Engineer: The target is a DUF72 domain-containing protein from Pseudomonadota.

Target sequence: MLQRYATRLDAVEINSSFYRTHRASTYARWADSVPEDFRFSVKLPRSISHDARLQGTGPLLDSFLAQAGTLGARLGCLLLQLPPSAAFDARVAATFFAMLRRRWNGGVVCEPRHASWFLPQAQAVLSRHHIARCAAAPSPTAGPLY

Starting binder: MRLIYRYDGKLWIRITTDKKKRERITEVFDPDGNITRKFIFYISDDDKTADVIKYTYDKNGKLLEKREYENVPYFPSI

The two are predicted to dock like this:
Amino acid sequence: MLQRYATRLDAVEINSSFYRTHRASTYARWADSVPEDFRFSVKLPRSISHDARLQGTGPLLDSFLAQAGTLGARLGCLLLQLPPSAAFDARVAATFFAMLRRRWNGGVVCEPRHASWFLPQAQAVLSRHHIARCAAAPSPTAGPLY
Amino acid sequence: MRLIYRYDGKLWIRITTDKKKRERITEVFDPDGNITRKFIFYISDDDKTADVIKYTYDKNGKLLEKREYENVPYFPSI
């Protein structure tokens, strides 16, 4: 399944996209600045993950992908980092990942910070939508990372 | 350290950063747990560039290729 999505979390992680919008020309210049076999992972903006809490994000996803998508084949993964206060909500998460997957078929990594995201129900939603999960070590929870 | 798991729960990527040594190691694994790629970043004093070594392995763990890159733009993840 991951092979179908051609996921490459190689070498270059863009985090400034979380804090501010970048022009397409900026992403194009970044692509030209690294070796051709490098791939980018780009963090989704705060407006999606923190401000909107994943709800009603269609236009925000469209705007972001129009800009970051200029990386072309060099865009390997999107990184969704969630705030510590964002407990897992199955309906919200499933709706968001379905909207994301209608727009993006490449790699997606979710980095949740709330303990509820490490329970089987959350893993089922992530697995259904082909979303990888990032955890800091040591674990952000006392529970197992399955 | 950051661990990234495939949706089936298997380890996909491990990222280890040593700020004192100014080094970052990224290790990529196949679903059977074999390393497929390893990157070592030697980060410049100003955090703007890194020298990078990329190792590529076959499914049996045999080194296929070692590539070296100088002065690659570096984007801190922390």

Analyst: The structures and binding outcomes here are all computed, not measured.

Engineer: What does K54R+S77Q do to the binder?

Analyst: Predicted binding is about the same, so the starting design stays. Arg54 keeps lysine's salt bridge to target Asp37, while loop position 77 only grazes target Glu13 and Asn15 with either side chain.

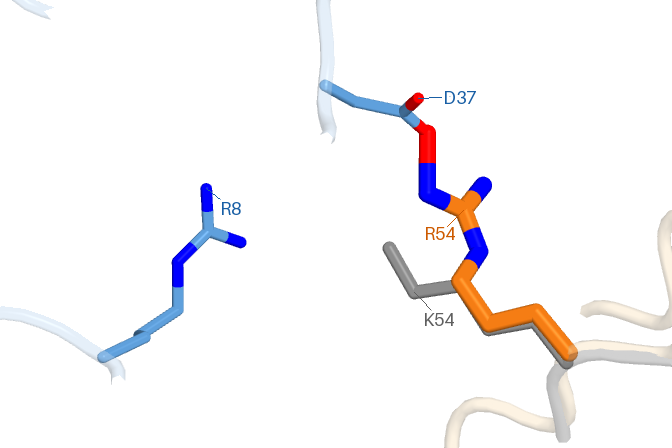
K54R beside target Arg8 and Asp37, with the old side chain gray, the new one orange and target residues blue. Only one of the repeated predictions is pictured each time, with dashes for its possible hydrogen bonds; the text follows the consensus of the predictions, so the two can differ.

Engineer: And F39Y, in the binder's fourth strand?

Analyst: It performs much the same in silico and is not kept. The ring still rests against target Asp10 and Ala11, and the added hydroxyl hydrogen-bonds to Asp10 without evident benefit.

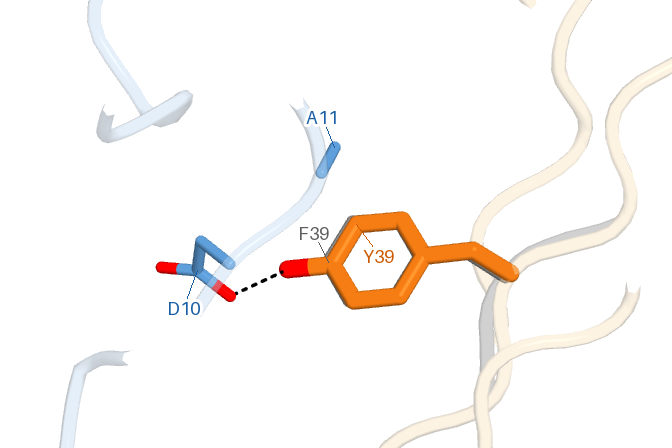
F39Y with target Asp10 and Ala11.

Engineer: How does I4K+Y7A fare?

Analyst: It underperforms badly in silico, with no reliable bound arrangement. Binder Ile4, in the first strand, normally meets target Leu9, Val109 and Cys134, and Tyr7, in the following loop, meets target Leu2 and His130. Putting charge in a greasy patch or removing the ring could each be responsible.

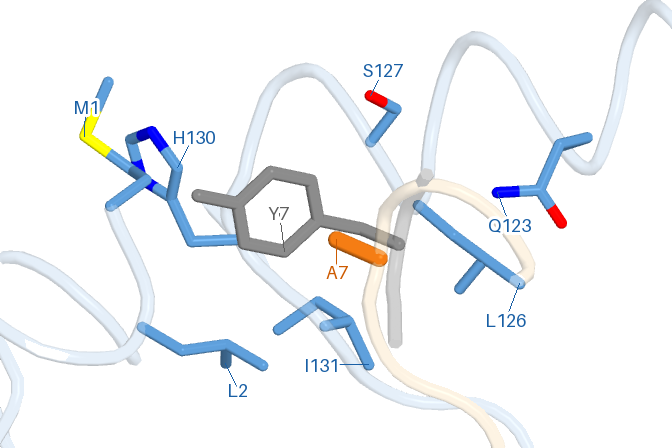
Y7A, laid onto the earlier pose, near target Leu2, Ser127 and His130.

Engineer: What about Y7L alone?

Analyst: Predicted binding is weaker. Leucine still touches target His130 but no longer reaches Leu2, which may be the cost. Elsewhere, binder Val72 loses target Pro35, while binder Phe75 gains a backbone hydrogen bond to target Asn15.

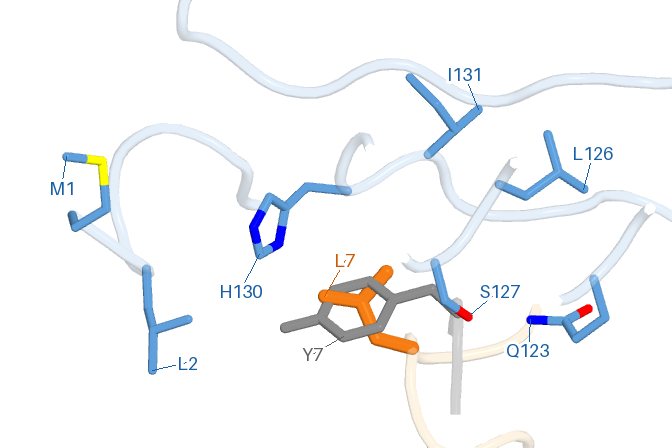
Y7L near target Leu2, Ser127 and His130.

Engineer: And Y7R?

Analyst: That is expected to hurt greatly. The model cannot place the binder with confidence, so there are no new contacts to read. A long, positive side chain may suit the surface around target His130 poorly.

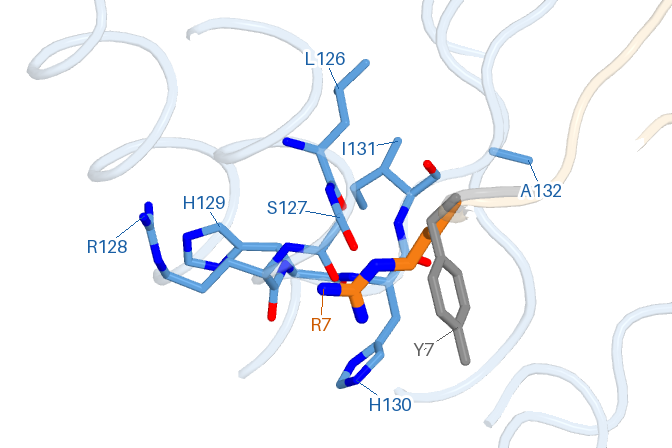
Y7R, overlaid on the earlier pose, near target Ser127, His130 and Ile131.

Engineer: What happens with F41Q, in the fourth strand?

Analyst: Predicted binding hardly moves, and the starting design stays. Glutamine gives up the ring's contact with target Ala11, which appears dispensable in this design.

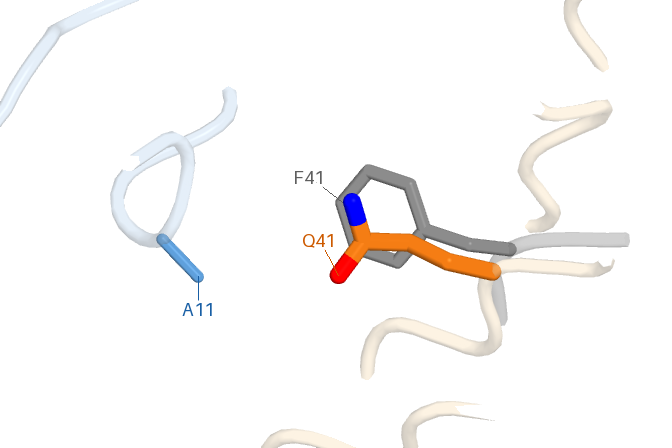
F41Q beside target Ala11.

Engineer: How about T26S+Y69M+P76G?

Analyst: It outperforms the start in silico and becomes the best design so far. Binder position 26 has no lasting contact either way. Met69 gives up tyrosine's contacts with target Pro35 and Phe38 and its hydrogen bond to Asp37, and Gly76 loses a backbone hydrogen bond to target Asn15.

Binder Pro73 also loses target Val34, but binder Phe75 now reaches target Phe40. A more flexible loop might let that ring settle better, though no single change can be credited.

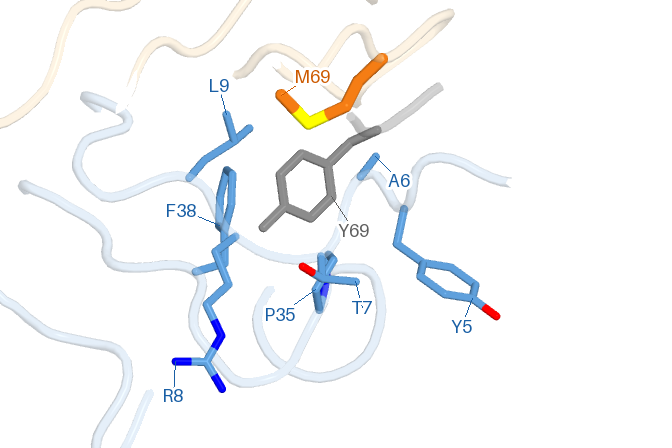
Y69M near target Arg8, Pro35 and Phe38.

Engineer: On that design, what does Y7E do?

Analyst: It is expected to hurt. Here the backbone of binder Tyr7 hydrogen-bonds to target Gln123 and Ser127, and the residue lies against His130. Glutamate keeps the Ser127 bond and His130 contact and adds a hydrogen bond to His130, but loses Gln123. The new bond may not repay the cost of shielding a charge from water.

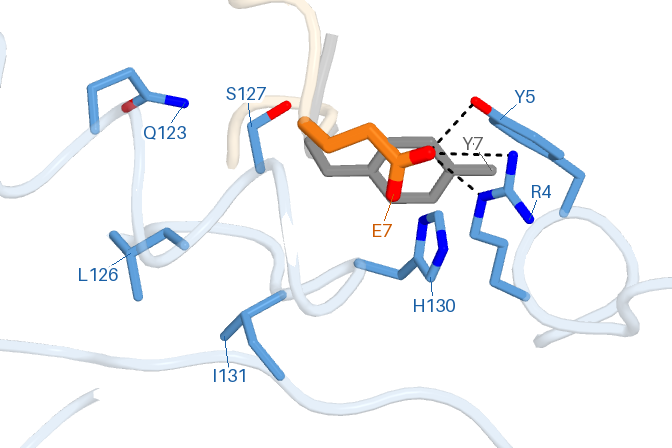
Y7E near target Gln123, Ser127 and His130.

Engineer: And L3V+E68M+M69K?

Analyst: It is level in silico, so none of these carries forward. Binder Val3 loses leucine's contact with target Ala137 but retains the backbone pairing with Ala135, which needs no particular side chain. In the sixth strand, Met68 makes no lasting contact, like the glutamate before it, and Lys69 picks up target Pro35. Binder Trp12 gains target Tyr5.

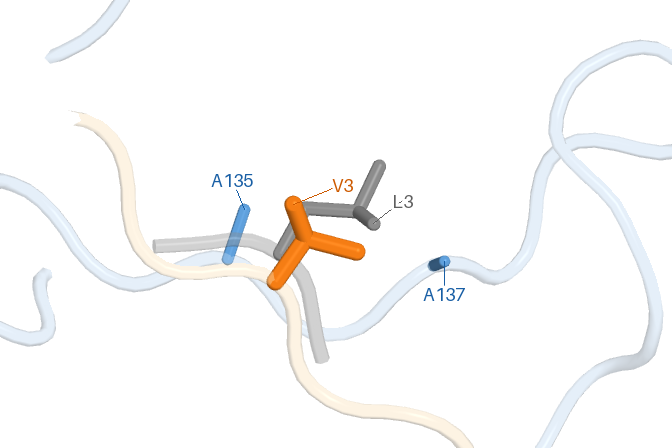
L3V beside target Ala135 and Ala137.

Engineer: What comes of Y7K+F75H?

Analyst: Predicted binding is far weaker, and no trustworthy pose emerges. Binder Phe75 normally sits among target Val12, Ile14, Trp30, Val34 and Phe40, a hydrophobic pocket that probably suits polar histidine less. But Lys7 resembles the arginine that was very costly alone, so the loss cannot be pinned on histidine.

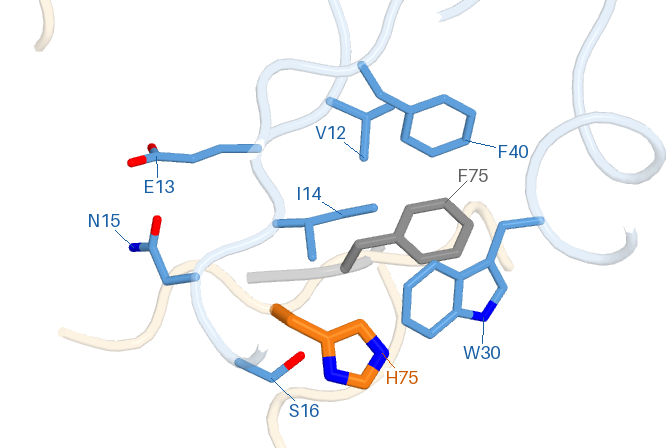
F75H near target Val12, Ile14, Trp30 and Phe40.

Engineer: What about Y7P+M69Y?

Analyst: The pair is expected to help, and this is now the best design so far. Binder Pro7 keeps the backbone bonds to target Gln123 and Ser127 and extends its contact from His130 to Ile131 and Ala132. Its compact, rigid ring may hold the loop snugly there.

The restored Tyr69 again meets target Pro35 and Phe38 and hydrogen-bonds to Asp37, while binder Trp12 gains target Tyr5. Either change, or both, could supply the gain.

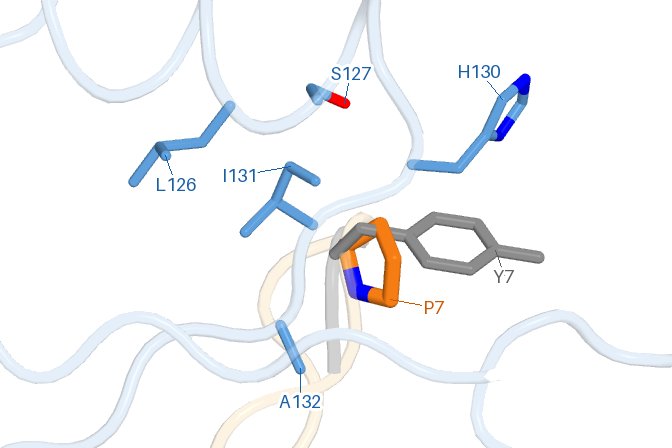
Y7P near target Ser127, His130, Ile131 and Ala132.

Engineer: And R6M, next door in the loop?

Analyst: Predicted binding is essentially unchanged, so arginine stays. It only brushes target Tyr5 and Ala132, and methionine's fuller contact with Tyr5 brings no clear advantage.

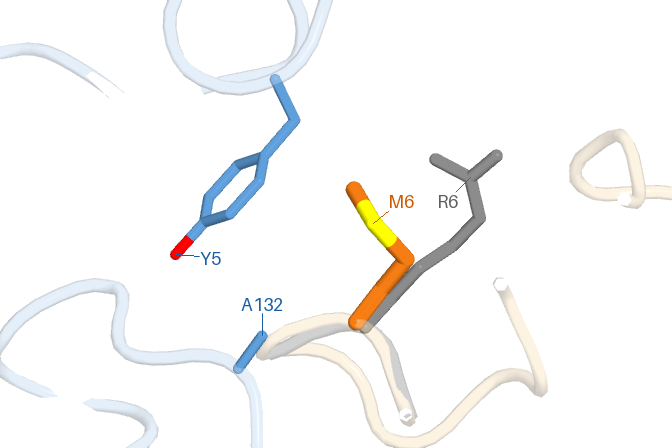
R6M beside target Tyr5 and Ala132.

Engineer: How does I4N+K19T do?

Analyst: It underperforms in silico. Binder Asn4 keeps target Cys134 but loses Val109, while loop position 19 stays clear of the target. A polar amide in that hydrophobic patch is the likelier cause. Binder Phe39 also loses target Asp10, and binder Arg24 gains a hydrogen bond to the backbone of target Ala11.

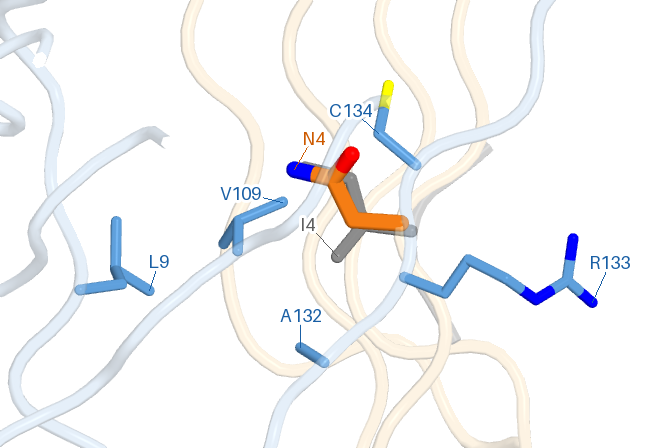
I4N near target Leu9, Val109 and Cys134.

Engineer: What does F39L do?

Analyst: Predicted binding is stronger, making this the best design so far. The ring lay against target Asp10, whereas leucine only skims it. Less hydrophobic bulk beside a carboxylate may be favorable, which would also fit tyrosine bringing no gain, though the contacts alone don't establish the reason.

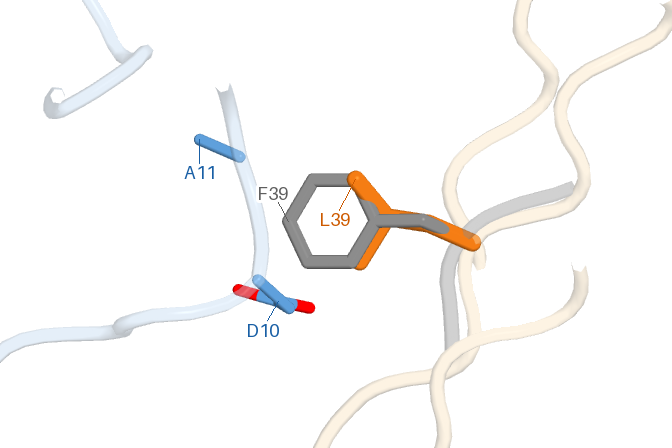
F39L with target Asp10 and Ala11.

Engineer: And R22K, in the third strand?

Analyst: It is expected to hurt, despite keeping the charge. Neither side chain holds any contact with the target, so the interface doesn't explain the result.

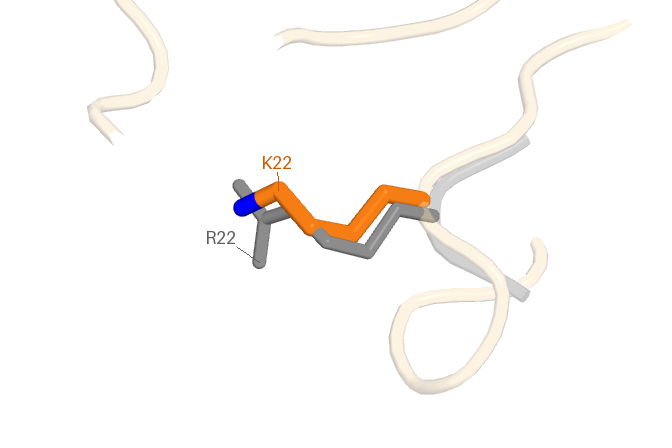
R22K, with no target residue close enough to be drawn.

Engineer: What about V28T+V72S?

Analyst: Predicted binding weakens. Binder Val72, in the loop after the sixth strand, lies against target Pro35 and Phe38, and small, polar serine loses both. That is the more plausible cause, although Thr28 also gives up a faint contact with target Asp10, and binder Arg37 loses target Arg8.

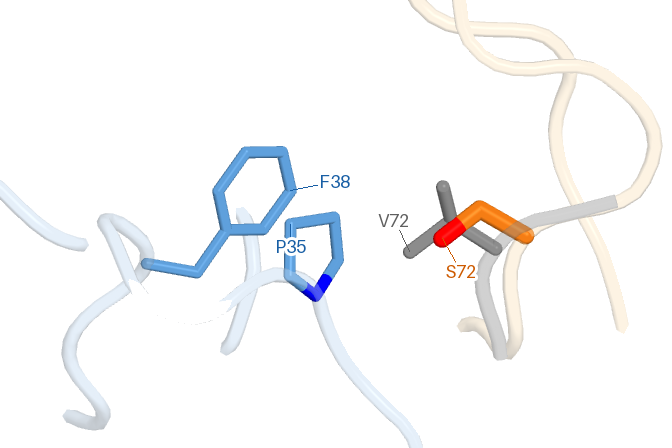
V72S beside target Pro35 and Phe38.

Engineer: And R67K+V72I?

Analyst: This pair underperforms the best design so far in silico, and the pose shifts. Binder Lys67 lacks arginine's salt bridge to target Asp37, and Ile72 leaves target Pro35 and Phe38 for Tyr5 and Arg8. New contacts form with target Arg4, Arg8 and Leu9, but binder Met1 loses target Ala137, and binder Pro7 and Trp12 lose target Tyr5. The shorter basic side chain or the bulkier hydrophobic one could drive the move.

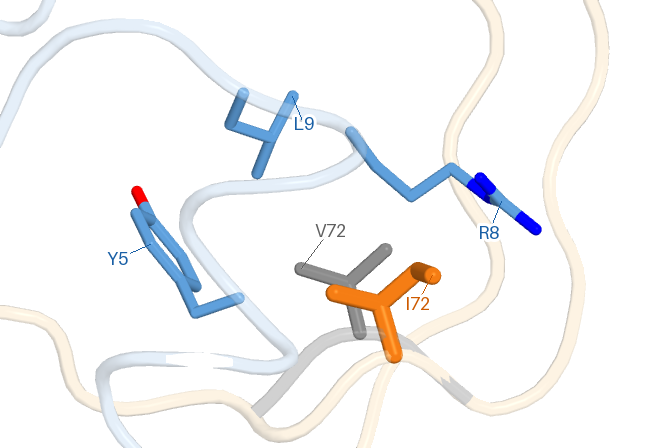
V72I, with the old binder laid onto the new pose, near target Tyr5, Arg8 and Leu9.

Engineer: How does I4Q+F41Y fare?

Analyst: Predicted binding is much weaker. Binder Gln4 still reaches target Val109 and Cys134 but loses Leu9, Tyr41 only grazes target Ala11 and Phe38, and binder Met1 loses target Ala137. This again suggests that position 4 needs a nonpolar side chain, but the tyrosine may contribute too.

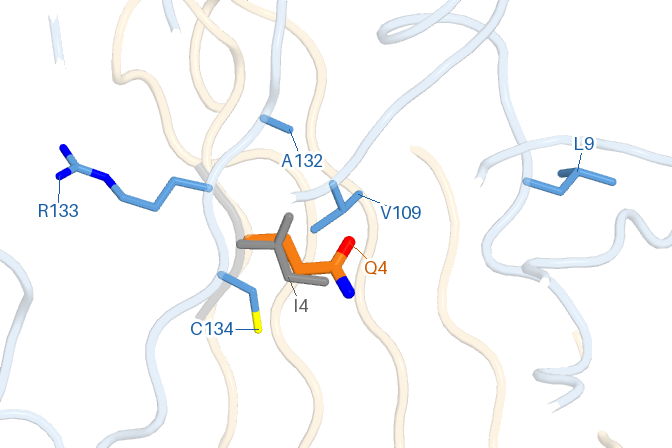
I4Q near target Leu9, Val109 and Cys134.

Engineer: And F41I alone?

Analyst: It underperforms by a wide margin in silico. Isoleucine loses the contact with target Ala11, but so did glutamine, at no apparent cost, so that loss is not a sufficient explanation. The branched shape may matter, or the ring may count for more now that the neighboring Phe39 is leucine.

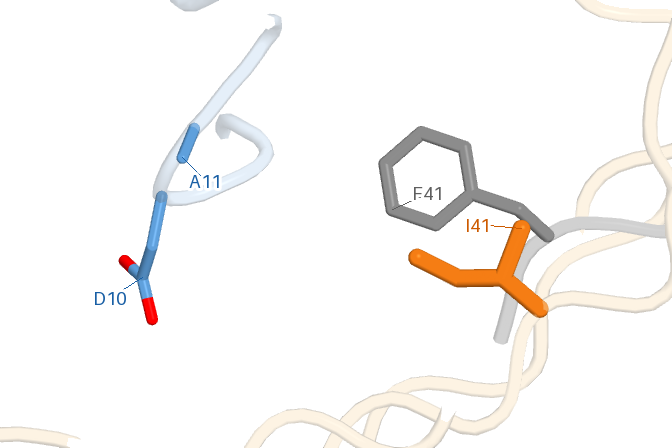
F41I near target Asp10 and Ala11.

Engineer: Which design comes out best overall?

Analyst: The one from the F39L round, carrying Y7P+T26S+F39L+P76G, with Tyr69 restored. Its predicted binding is far stronger than the start's, and its interface is modelled with confidence.

Final binder: MRLIYRPDGKLWIRITTDKKKRERISEVFDPDGNITRKLIFYISDDDKTADVIKYTYDKNGKLLEKREYENVPYFGSI

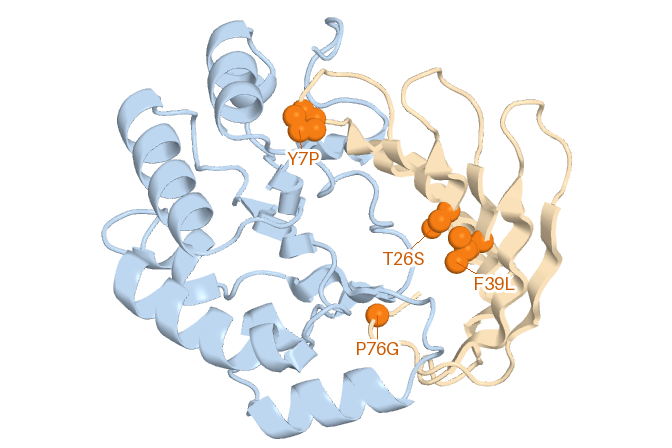
The final complex, with the target pale blue, the binder pale orange and side chains that differ from the start as orange spheres.

Engineer: So what does this target want from a binder?

Analyst: The predictions favor a first strand whose residues 1, 3 and 5 pair through their backbone with target Ala137, Ala135 and Arg133. Along it, binder Arg2 forms salt bridges to target Glu13 and Glu111, and hydrophobic Ile4 covers target Leu9, Val109 and Cys134. The best design follows this with compact Pro7 against target His130 to Ala132, and Trp12 against target Tyr5 and Leu9.

At the other end, they favor binder Phe75 in the hydrophobic pocket by target Trp30, Val72 and Tyr69 against target Pro35 and Phe38, and positive Lys54 and Arg67 by target Asp37. Between these regions, leucine at binder position 39 and phenylalanine at 41 do best.

They argue against charge or leucine at binder position 7, isoleucine at 41 and lysine at 22. Polar residues at 4, 72 or 75 also look unfavorable, though each appears only alongside another change. Extra contact alone, as with Tyr39 or Met6, brings no predicted gain.